Substitutions in a nanobody against Plav_1371

How can one binder satisfy a surface where positive charges, negative charges and greasy side chains lie close together? That is the problem posed by this mostly helical site on the UPF0235 protein Plav_1371, from Alphaproteobacteria. Covering its leucines and tryptophan also risks stripping water from nearby arginines and aspartates, which then need new partners.

Target sequence: MPLRPVSGGVSLRLRVTPRGGADRIDGLAADASGEPFLRVRVSAVAEKGKANDAVLKLLARALRLPRSAFAVASGEAGRTKSVTISGDTERLMADLGDWLAHLEKTPG

Starting nanobody: EVQLQASGGGLVQAGGSLRLSCAASRSSDKILFEGWYRQAPGKQRELVASIFINGRTRYPDSVKGRFAISRDNAENTVYLQMNSLKPEDTAVYYCNTVTLQGEEFWGQGTQVTVSS

Computed backbone of the complex, before any changes:
Amino acid sequence: MPLRPVSGGVSLRLRVTPRGGADRIDGLAADASGEPFLRVRVSAVAEKGKANDAVLKLLARALRLPRSAFAVASGEAGRTKSVTISGDTERLMADLGDWLAHLEKTPG
Amino acid sequence: EVQLQASGGGLVQAGGSLRLSCAASRSSDKILFEGWYRQAPGKQRELVASIFINGRTRYPDSVKGRFAISRDNAENTVYLQMNSLKPEDTAVYYCNTVTLQGEEFWGQGTQVTVSS
């Protein structure tokens, strides 16, 4: 699962495809070493900040959480990004875990 | 794409009840979230009931105990039962659906007017 608990919330591991024709969550995948990530596409261009902002807005809308709870933890790697979500860690792990489990079962 | 058809609004006396319906035009997508929002003139839109894919429901204190959301998966329809209505419940009510992929759809809204 690309979700892990952190102090003050959770961390979500994802990869972003800019200029993807839509804002949507494409499902779960794993990199060559088997590390899981969430595939996300956004219509926004790859310019720094725009694609990230679109990803945070998409996630906040989908999960019904305040936009202010979301932050990009790092983008230096360029291949995979981490998004932190502030809140009650136990509840976030449960709710987001259910969401990701349903995504894993849905062909996509 | 999914189209949402909201219905059931109208004029009702304080203390009365209404049941809103939100029918989806198709059922091919798995649904993460279904909710009812309302907006009165000059006010921000607010969530009044929601149901998540795991069946968990949520209500703000202003309607808790008076409103109930339910889902009929066979009919692709979500209901909002509104009891003990007050004039401050007067608003346009909108249904909202979010798929597992994060795609969001809104109904056109249905007017609820509660007179004293």
């Amino acid at each position: 699962m690309p979700l892990r608990p952190v102090s003050g919330g959770v961390s979500l591991r994802l990869r972003v495809t800019p200029r993807g024709g839509a804002d949507r969550i494409d499902g779960l995948a794993a990199d060559a070493s088997g590390e899981p990530f969430l595939r996300v596409r956004v219509s926004a261009v790859a310019e720094k900040g725009k694609a990230n902002d679109a990803v945070l807005k998409l996630l906040a809308r989908a999960l019904r959480l305040p936009r202010s709870a979301f932050a990009v933890a790092s983008g230096e790697a360029g291949r995979t990004k981490s998004v932190t979500i502030s809140g009650d860690t136990e509840r976030l792990m449960a709710d987001l875990g259910d969401w990701l489990a349903h995504l894993e079962k849905t062909p996509g | 794409e999914v189209q949402l058809q909201a219905s059931g609004g109208g004029l009702v006396q304080a203390g009365g009840s209404l049941r809103l319906s939100c029918a989806a035009s198709r059922s091919s997508d798995k649904i993460l979230f279904e909710g009812w929002y309302r907006q009165a003139p000059g006010k921000q839109r607010e969530l009044v009931a929601s149901i998540f894919i795991n069946g968990r429901t949520r209500y703000p204190d202003s309607v808790k105990g008076r409103f109930a959301i339910s889902r009929d998966n066979a009919e692709n329809t979500v209901y909002l039962q509104m009891n003990s209505l007050k004039p401050e419940d007067t608003a346009v009510y909108y249904c909202n659906t979010v798929t597992l992929q994060g795609e969001e759809f809104w109904g056109q809204g249905t007017q609820v007017t509660v007179s004293s």

The structures and binding effects described here may be plausible, but all are computed and none is measured. Numbering is sequential along each chain and follows no antibody scheme. Each mutant is made from the best nanobody so far, the incumbent, and compared with it.

1. What follows from I to L at position 53 together with N to G at position 96? In the binder, I53 of CDR2 rests against target H102, and N96 of CDR3 hydrogen-bonds to target R64. Result: The mutant is predicted to bind far worse, and no reliable complex emerges. Glycine cannot keep the side-chain hydrogen bond and leucine branches differently from isoleucine, so either substitution could be responsible.

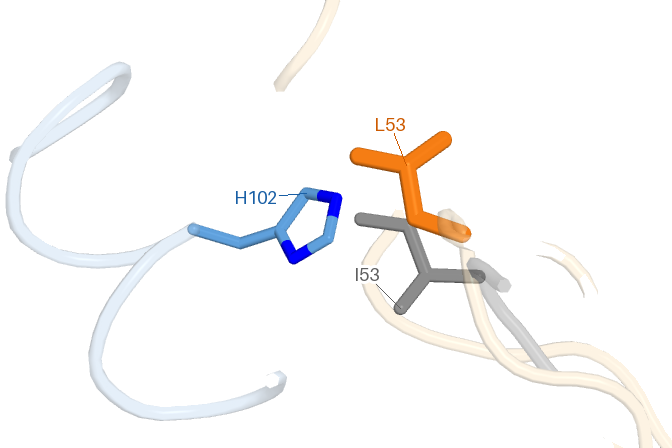
I to L at position 53 beside target H102, with the old side chain gray, the new one orange and the target blue. In every panel, a dashed line is a polar contact in that particular model; the description keeps to bonds found in a majority of the models.

2. What about I to N at position 53 alone? This replaces the binder side chain touching target H102. Result: Predicted binding is far worse, and the nanobody's placement is uncertain. Asparagine is similar in size but polar, which suggests that nonpolar contact with the histidine matters.

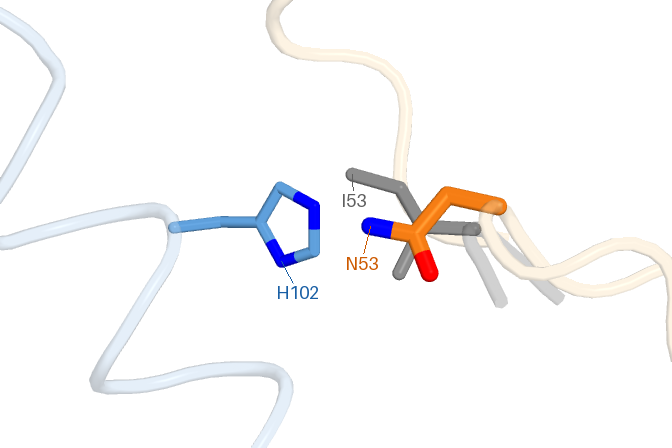
I to N at position 53, overlaid on the earlier pose, near target H102.

3. How does G to R at position 102 fare? This CDR3 glycine hydrogen-bonds through its backbone to target R61. Result: The mutant is predicted to bind far worse, with no trustworthy pose. A long, positive side chain probably finds too little room here, among the target's own arginines.

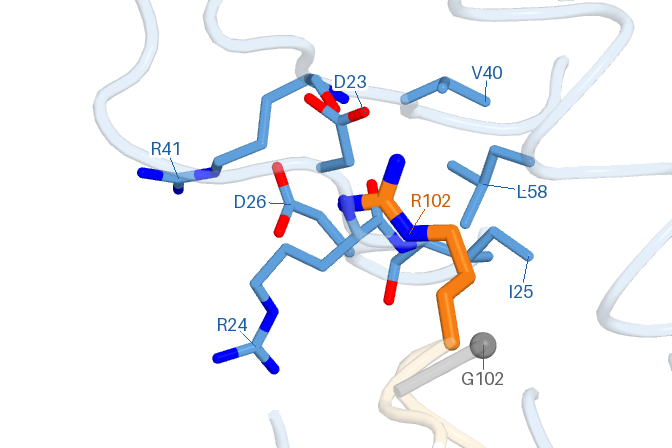
G to R at position 102, overlaid on the earlier pose, with target residues including R24, I25 and L58.

4. What does R to W at position 56 do? This CDR2 arginine has no consistent contact with the target. Result: Far worse binding is predicted, and the complex cannot be modelled with confidence. The arginine's contacts do not explain the loss.

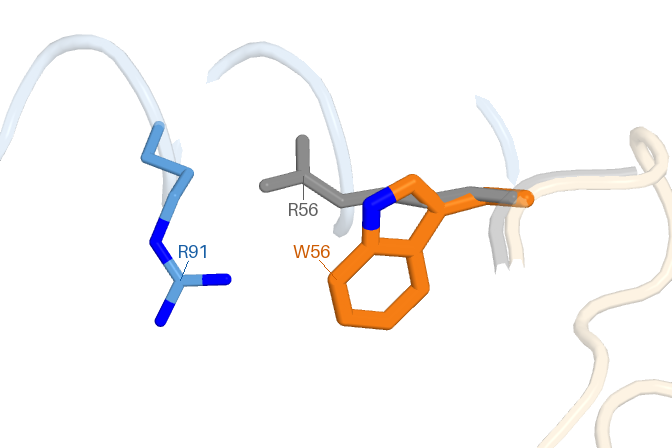
R to W at position 56, overlaid on the earlier pose, near target R91.

5. What happens with G to A at position 102? A methyl group is added where the binder's backbone bonds to target R61. Result: The mutant is predicted to bind better and becomes the incumbent. The alanine touches target L58, while binder F52 gains contact with target L63 and binder N54 a hydrogen bond to target D95. The methyl plausibly fills a small hydrophobic space and may steady the loop.

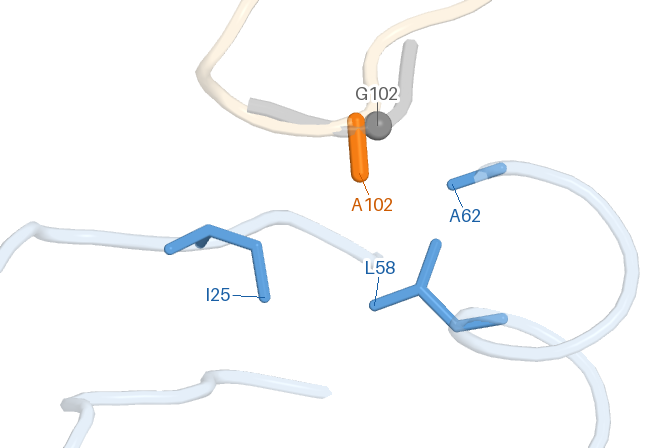
G to A at position 102 among target I25, L58 and A62.

6. How does R to W at position 56 behave in this new background? Binder R56 now forms a salt bridge with target D95. Result: The prediction is for worse binding. Tryptophan lies against the aspartate but cannot pair with its charge. That may be the cost here, though it cannot account for mutant 4.

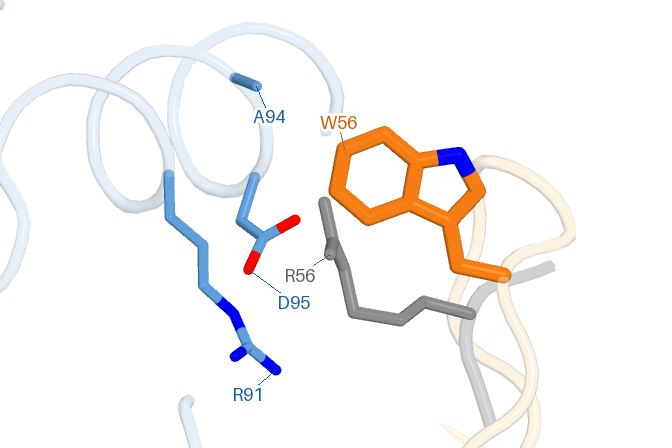
R to W at position 56 near target R91, A94 and D95.

7. What comes of E to G at position 104? This CDR3 glutamate lies along target R61 and forms a salt bridge with it. Result: The mutant is predicted to bind far worse and has no dependable pose. Lost contact and charge pairing are likely causes, perhaps compounded by a floppier backbone.

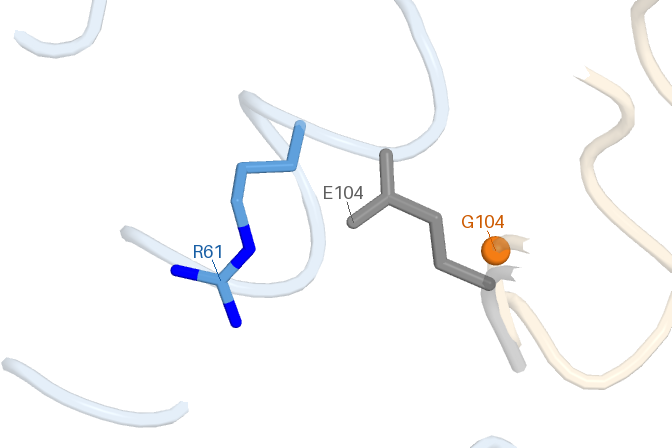
E to G at position 104 beside target R61.

8. What if R to P at position 58 accompanies L to R at position 100? Binder R58, in CDR2, only grazes target R64. Binder L100, in CDR3, contacts target H102 and L103 and makes a backbone hydrogen bond to target W99. Result: Binding is predicted to be far worse, with the arrangement unresolved. Proline could distort the backbone, or arginine could bring charge into a greasy patch; the pair leaves this open.

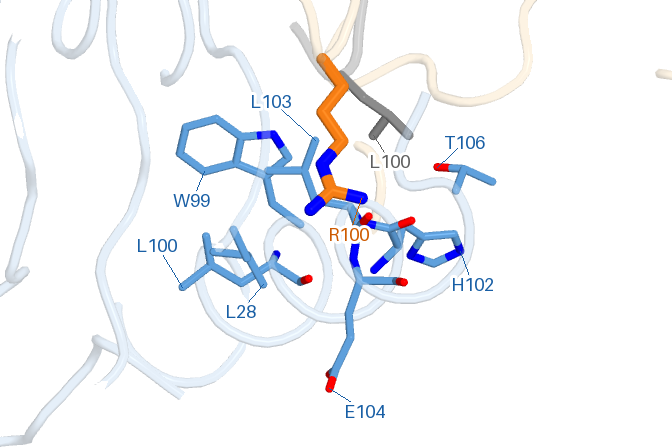
L to R at position 100, overlaid on the earlier pose, with target residues including W99, H102 and L103.

9. What is the effect of R to S at position 56? The binder's arginine is paired with target D95. Result: This mutant is predicted to bind worse. Serine scarcely reaches the aspartate. Since both a large and a small neutral residue lose ground in this background, the charge probably contributes.

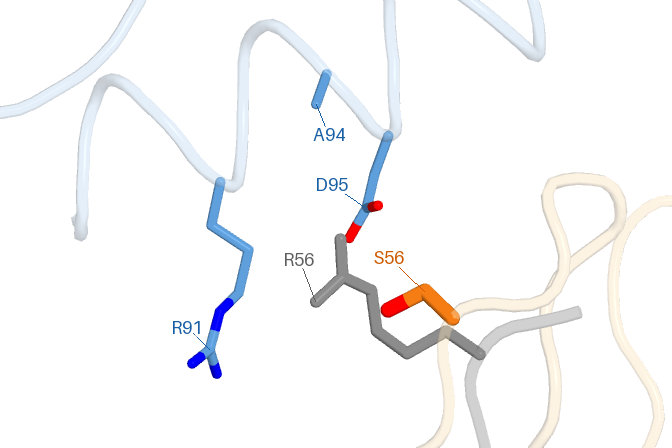
R to S at position 56 near target R91, A94 and D95.

10. And R to S at position 56 combined with E to L at position 103? Binder R56 pairs with target D95, while E103, in CDR3, just brushes target R24. Result: Predicted binding is far worse. The nanobody shifts, the serine has no stable partner, and the leucine leans on target R24. As serine alone costs less, the second substitution seems to add harm, perhaps by removing a negative charge near that arginine.

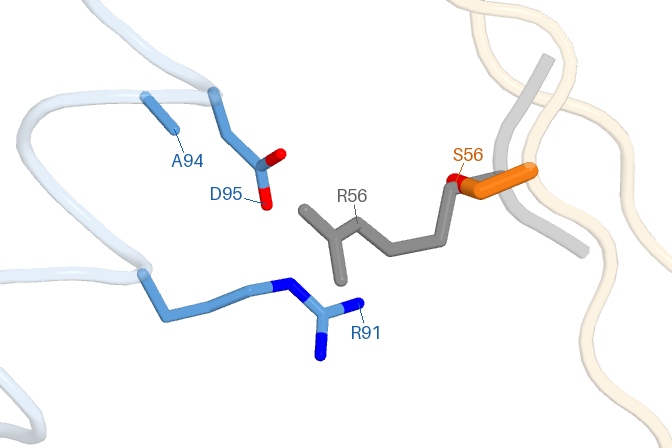
R to S at position 56 in the double mutant, with target R91, A94 and D95.

11. What do N to R at position 54 and V to I at position 98 do together? Binder N54, in CDR2, hydrogen-bonds to target D95 and D98, and V98, in CDR3, touches target A62. Result: Better binding is predicted, and both substitutions enter the incumbent. The new arginine forms a salt bridge with target D98, as does binder R56, and the isoleucine reaches target A62 and R64. Binder A102 gains contact with target W99, though contacts with target L63 and L103 lapse. Charge pairing and fuller packing may both help, but neither is tested alone.

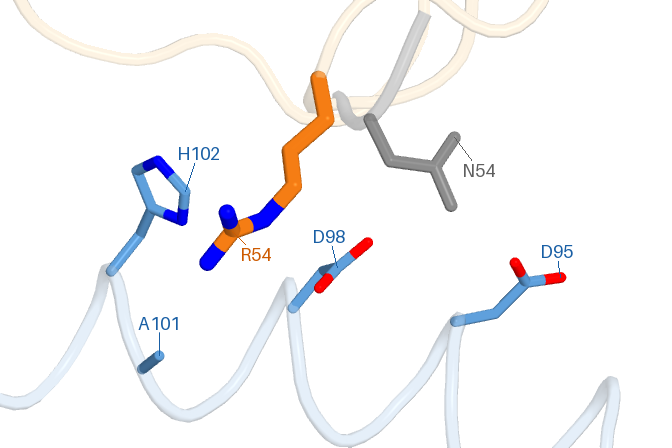
N to R at position 54 with target D95, D98, A101 and H102.

12. How does L to F at position 32 turn out? This CDR1 leucine sits against target A62 and W99. Result: The mutant is predicted to bind worse. Phenylalanine keeps target W99 but trades A62 for L63, and binder R58 gains a salt bridge to target D95. The rigid ring may fit this hollow less well than leucine.

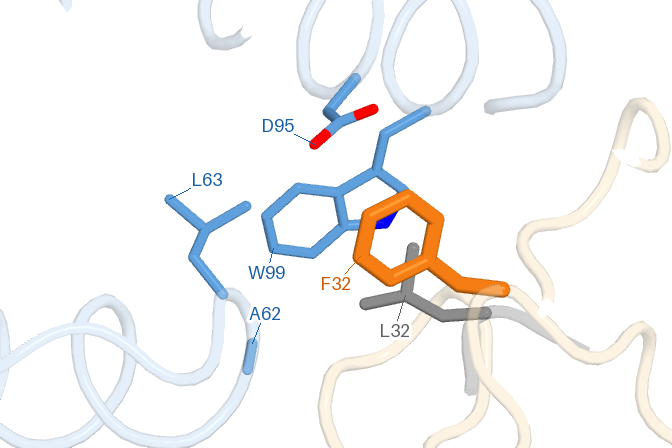
L to F at position 32 among target A62, L63, D95 and W99.

13. What about K to N at position 30 with A to Y at position 102? Binder K30, in CDR1, touches target H102. Binder A102 meets target L58 and W99, with a backbone hydrogen bond to target R61. Result: The pair is predicted to bind far worse, with no credible placement. Crowding by tyrosine would agree with mutant 3, although the lysine's loss may contribute.

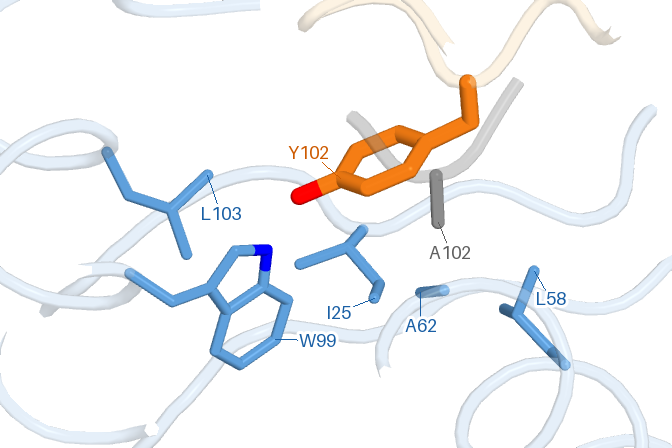
A to Y at position 102 among target I25, L58, A62, W99 and L103.

14. Where do F to Y at position 52 and R to F at position 54 lead? In CDR2, F52 touches target D95, and R54 is salt-bridged to target D98. Result: They lead to worse predicted binding. Tyrosine hydrogen-bonds to the backbone of target A62, L63 and R64, and the new phenylalanine lies against target D95 and D98. Target D98 loses its salt bridges to binder positions 54 and 56, which may outweigh the new bonds, though the substitutions are not separated.

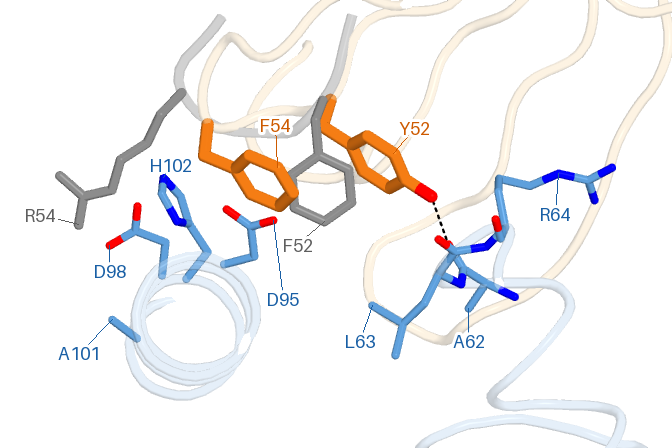
F to Y at position 52 and R to F at position 54, with target residues including L63, R64, D95 and D98.

15. What does I to S at position 53 bring? The binder's isoleucine now contacts target D98 and H102. Result: The mutant is predicted to bind worse. Serine hydrogen-bonds to both residues, but such bonds may merely replace those made with water. As in mutant 2, nonpolar packing seems preferable here.

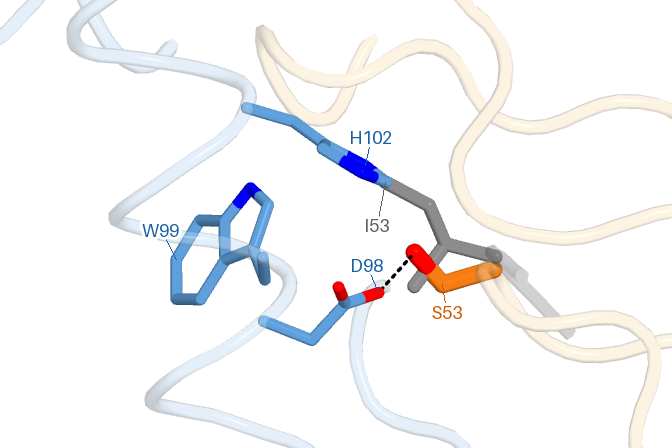
I to S at position 53 with target D98, W99 and H102.

16. How does A to L at position 102 compare? The binder's alanine touches target L58 and W99, and its backbone bonds to target R61. Result: Worse binding is predicted. Leucine reaches target I25 and A62 as well, but the backbone bond disappears and binder L32 loses target A62. The extra bulk probably displaces its neighbours.

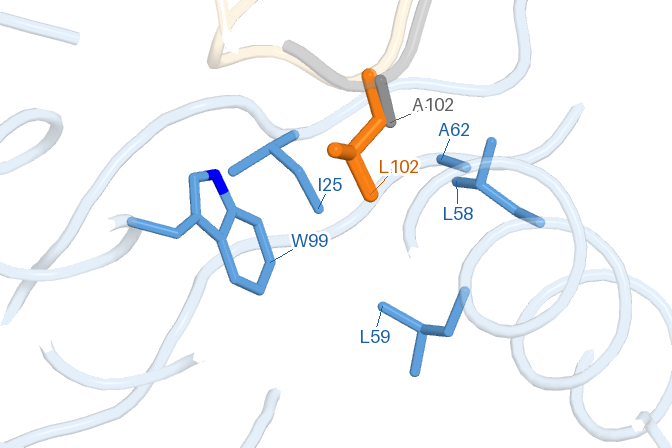
A to L at position 102 among target I25, L58, L59, A62 and W99.

17. What happens with L to V at position 100? The binder's leucine rests on target H102, with a backbone hydrogen bond to target W99. Result: Predicted binding is about the same, so the incumbent stays. Valine keeps that bond and packs against target W99 and L103 instead, while binder R56 loses its bridge to target D98 and binder A102 its contact with target W99. The gains and losses may cancel.

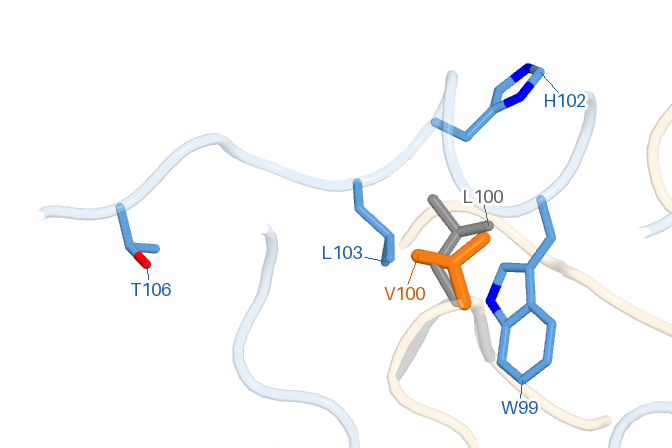
L to V at position 100 with target W99, H102, L103 and T106.

18. What follows from F to S at position 33? This CDR1 phenylalanine lies against target R64. Result: The mutant is predicted to bind better and takes over as the incumbent. Serine hydrogen-bonds to target R64 through both backbone and side chain. Binder framework residue L47 now touches that arginine too, and binder F52 regains target L63. Removing the ring plausibly lets the arginine settle among polar partners.

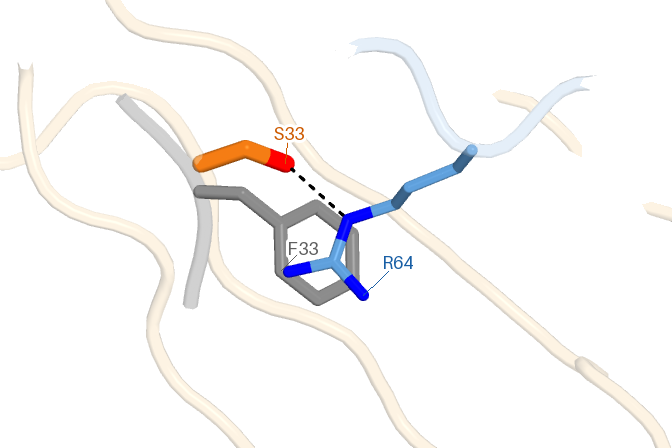
F to S at position 33 beside target R64.

The best design overall is mutant 18, predicted to bind far better than the starting nanobody, with a confidently modelled interface. It carries F to S at position 33, N to R at position 54, V to I at position 98 and G to A at position 102.

Final nanobody: EVQLQASGGGLVQAGGSLRLSCAASRSSDKILSEGWYRQAPGKQRELVASIFIRGRTRYPDSVKGRFAISRDNAENTVYLQMNSLKPEDTAVYYCNTITLQAEEFWGQGTQVTVSS

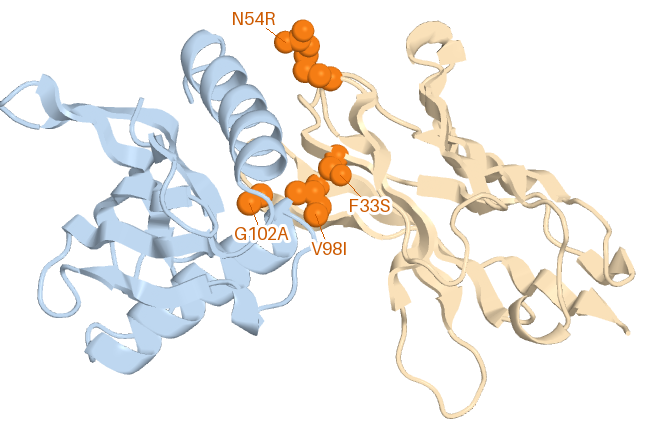
The whole final complex, with the target pale blue, the binder pale orange and side chains that differ from the start as orange spheres.

What does this target want from a binder? The predictions favor hydrogen-bonding partners around target R64, supplied by binder S33, Y37 and N96. They favor positive charge opposite the aspartates: binder R54 pairs with target D98, and binder R56 and R58 with target D95, despite the nearby like charge of target R91. Beside target R61, binder E104 is much preferred to glycine, although the final model shows contact there without a salt bridge.

For the nonpolar surface, the predictions favor aliphatic side chains of fitting size. Binder L32 and I98 meet target A62, I53 covers target H102, and position 100 accepts leucine or valine. Alanine suits binder position 102, against target L58, in a stretch of CDR3 whose backbone bonds to target W99, I25 and R61. The changes to avoid, by these predictions, are bulk at position 102, phenylalanine at 32, small polar residues at 53, and loss of the arginines facing the target's aspartates.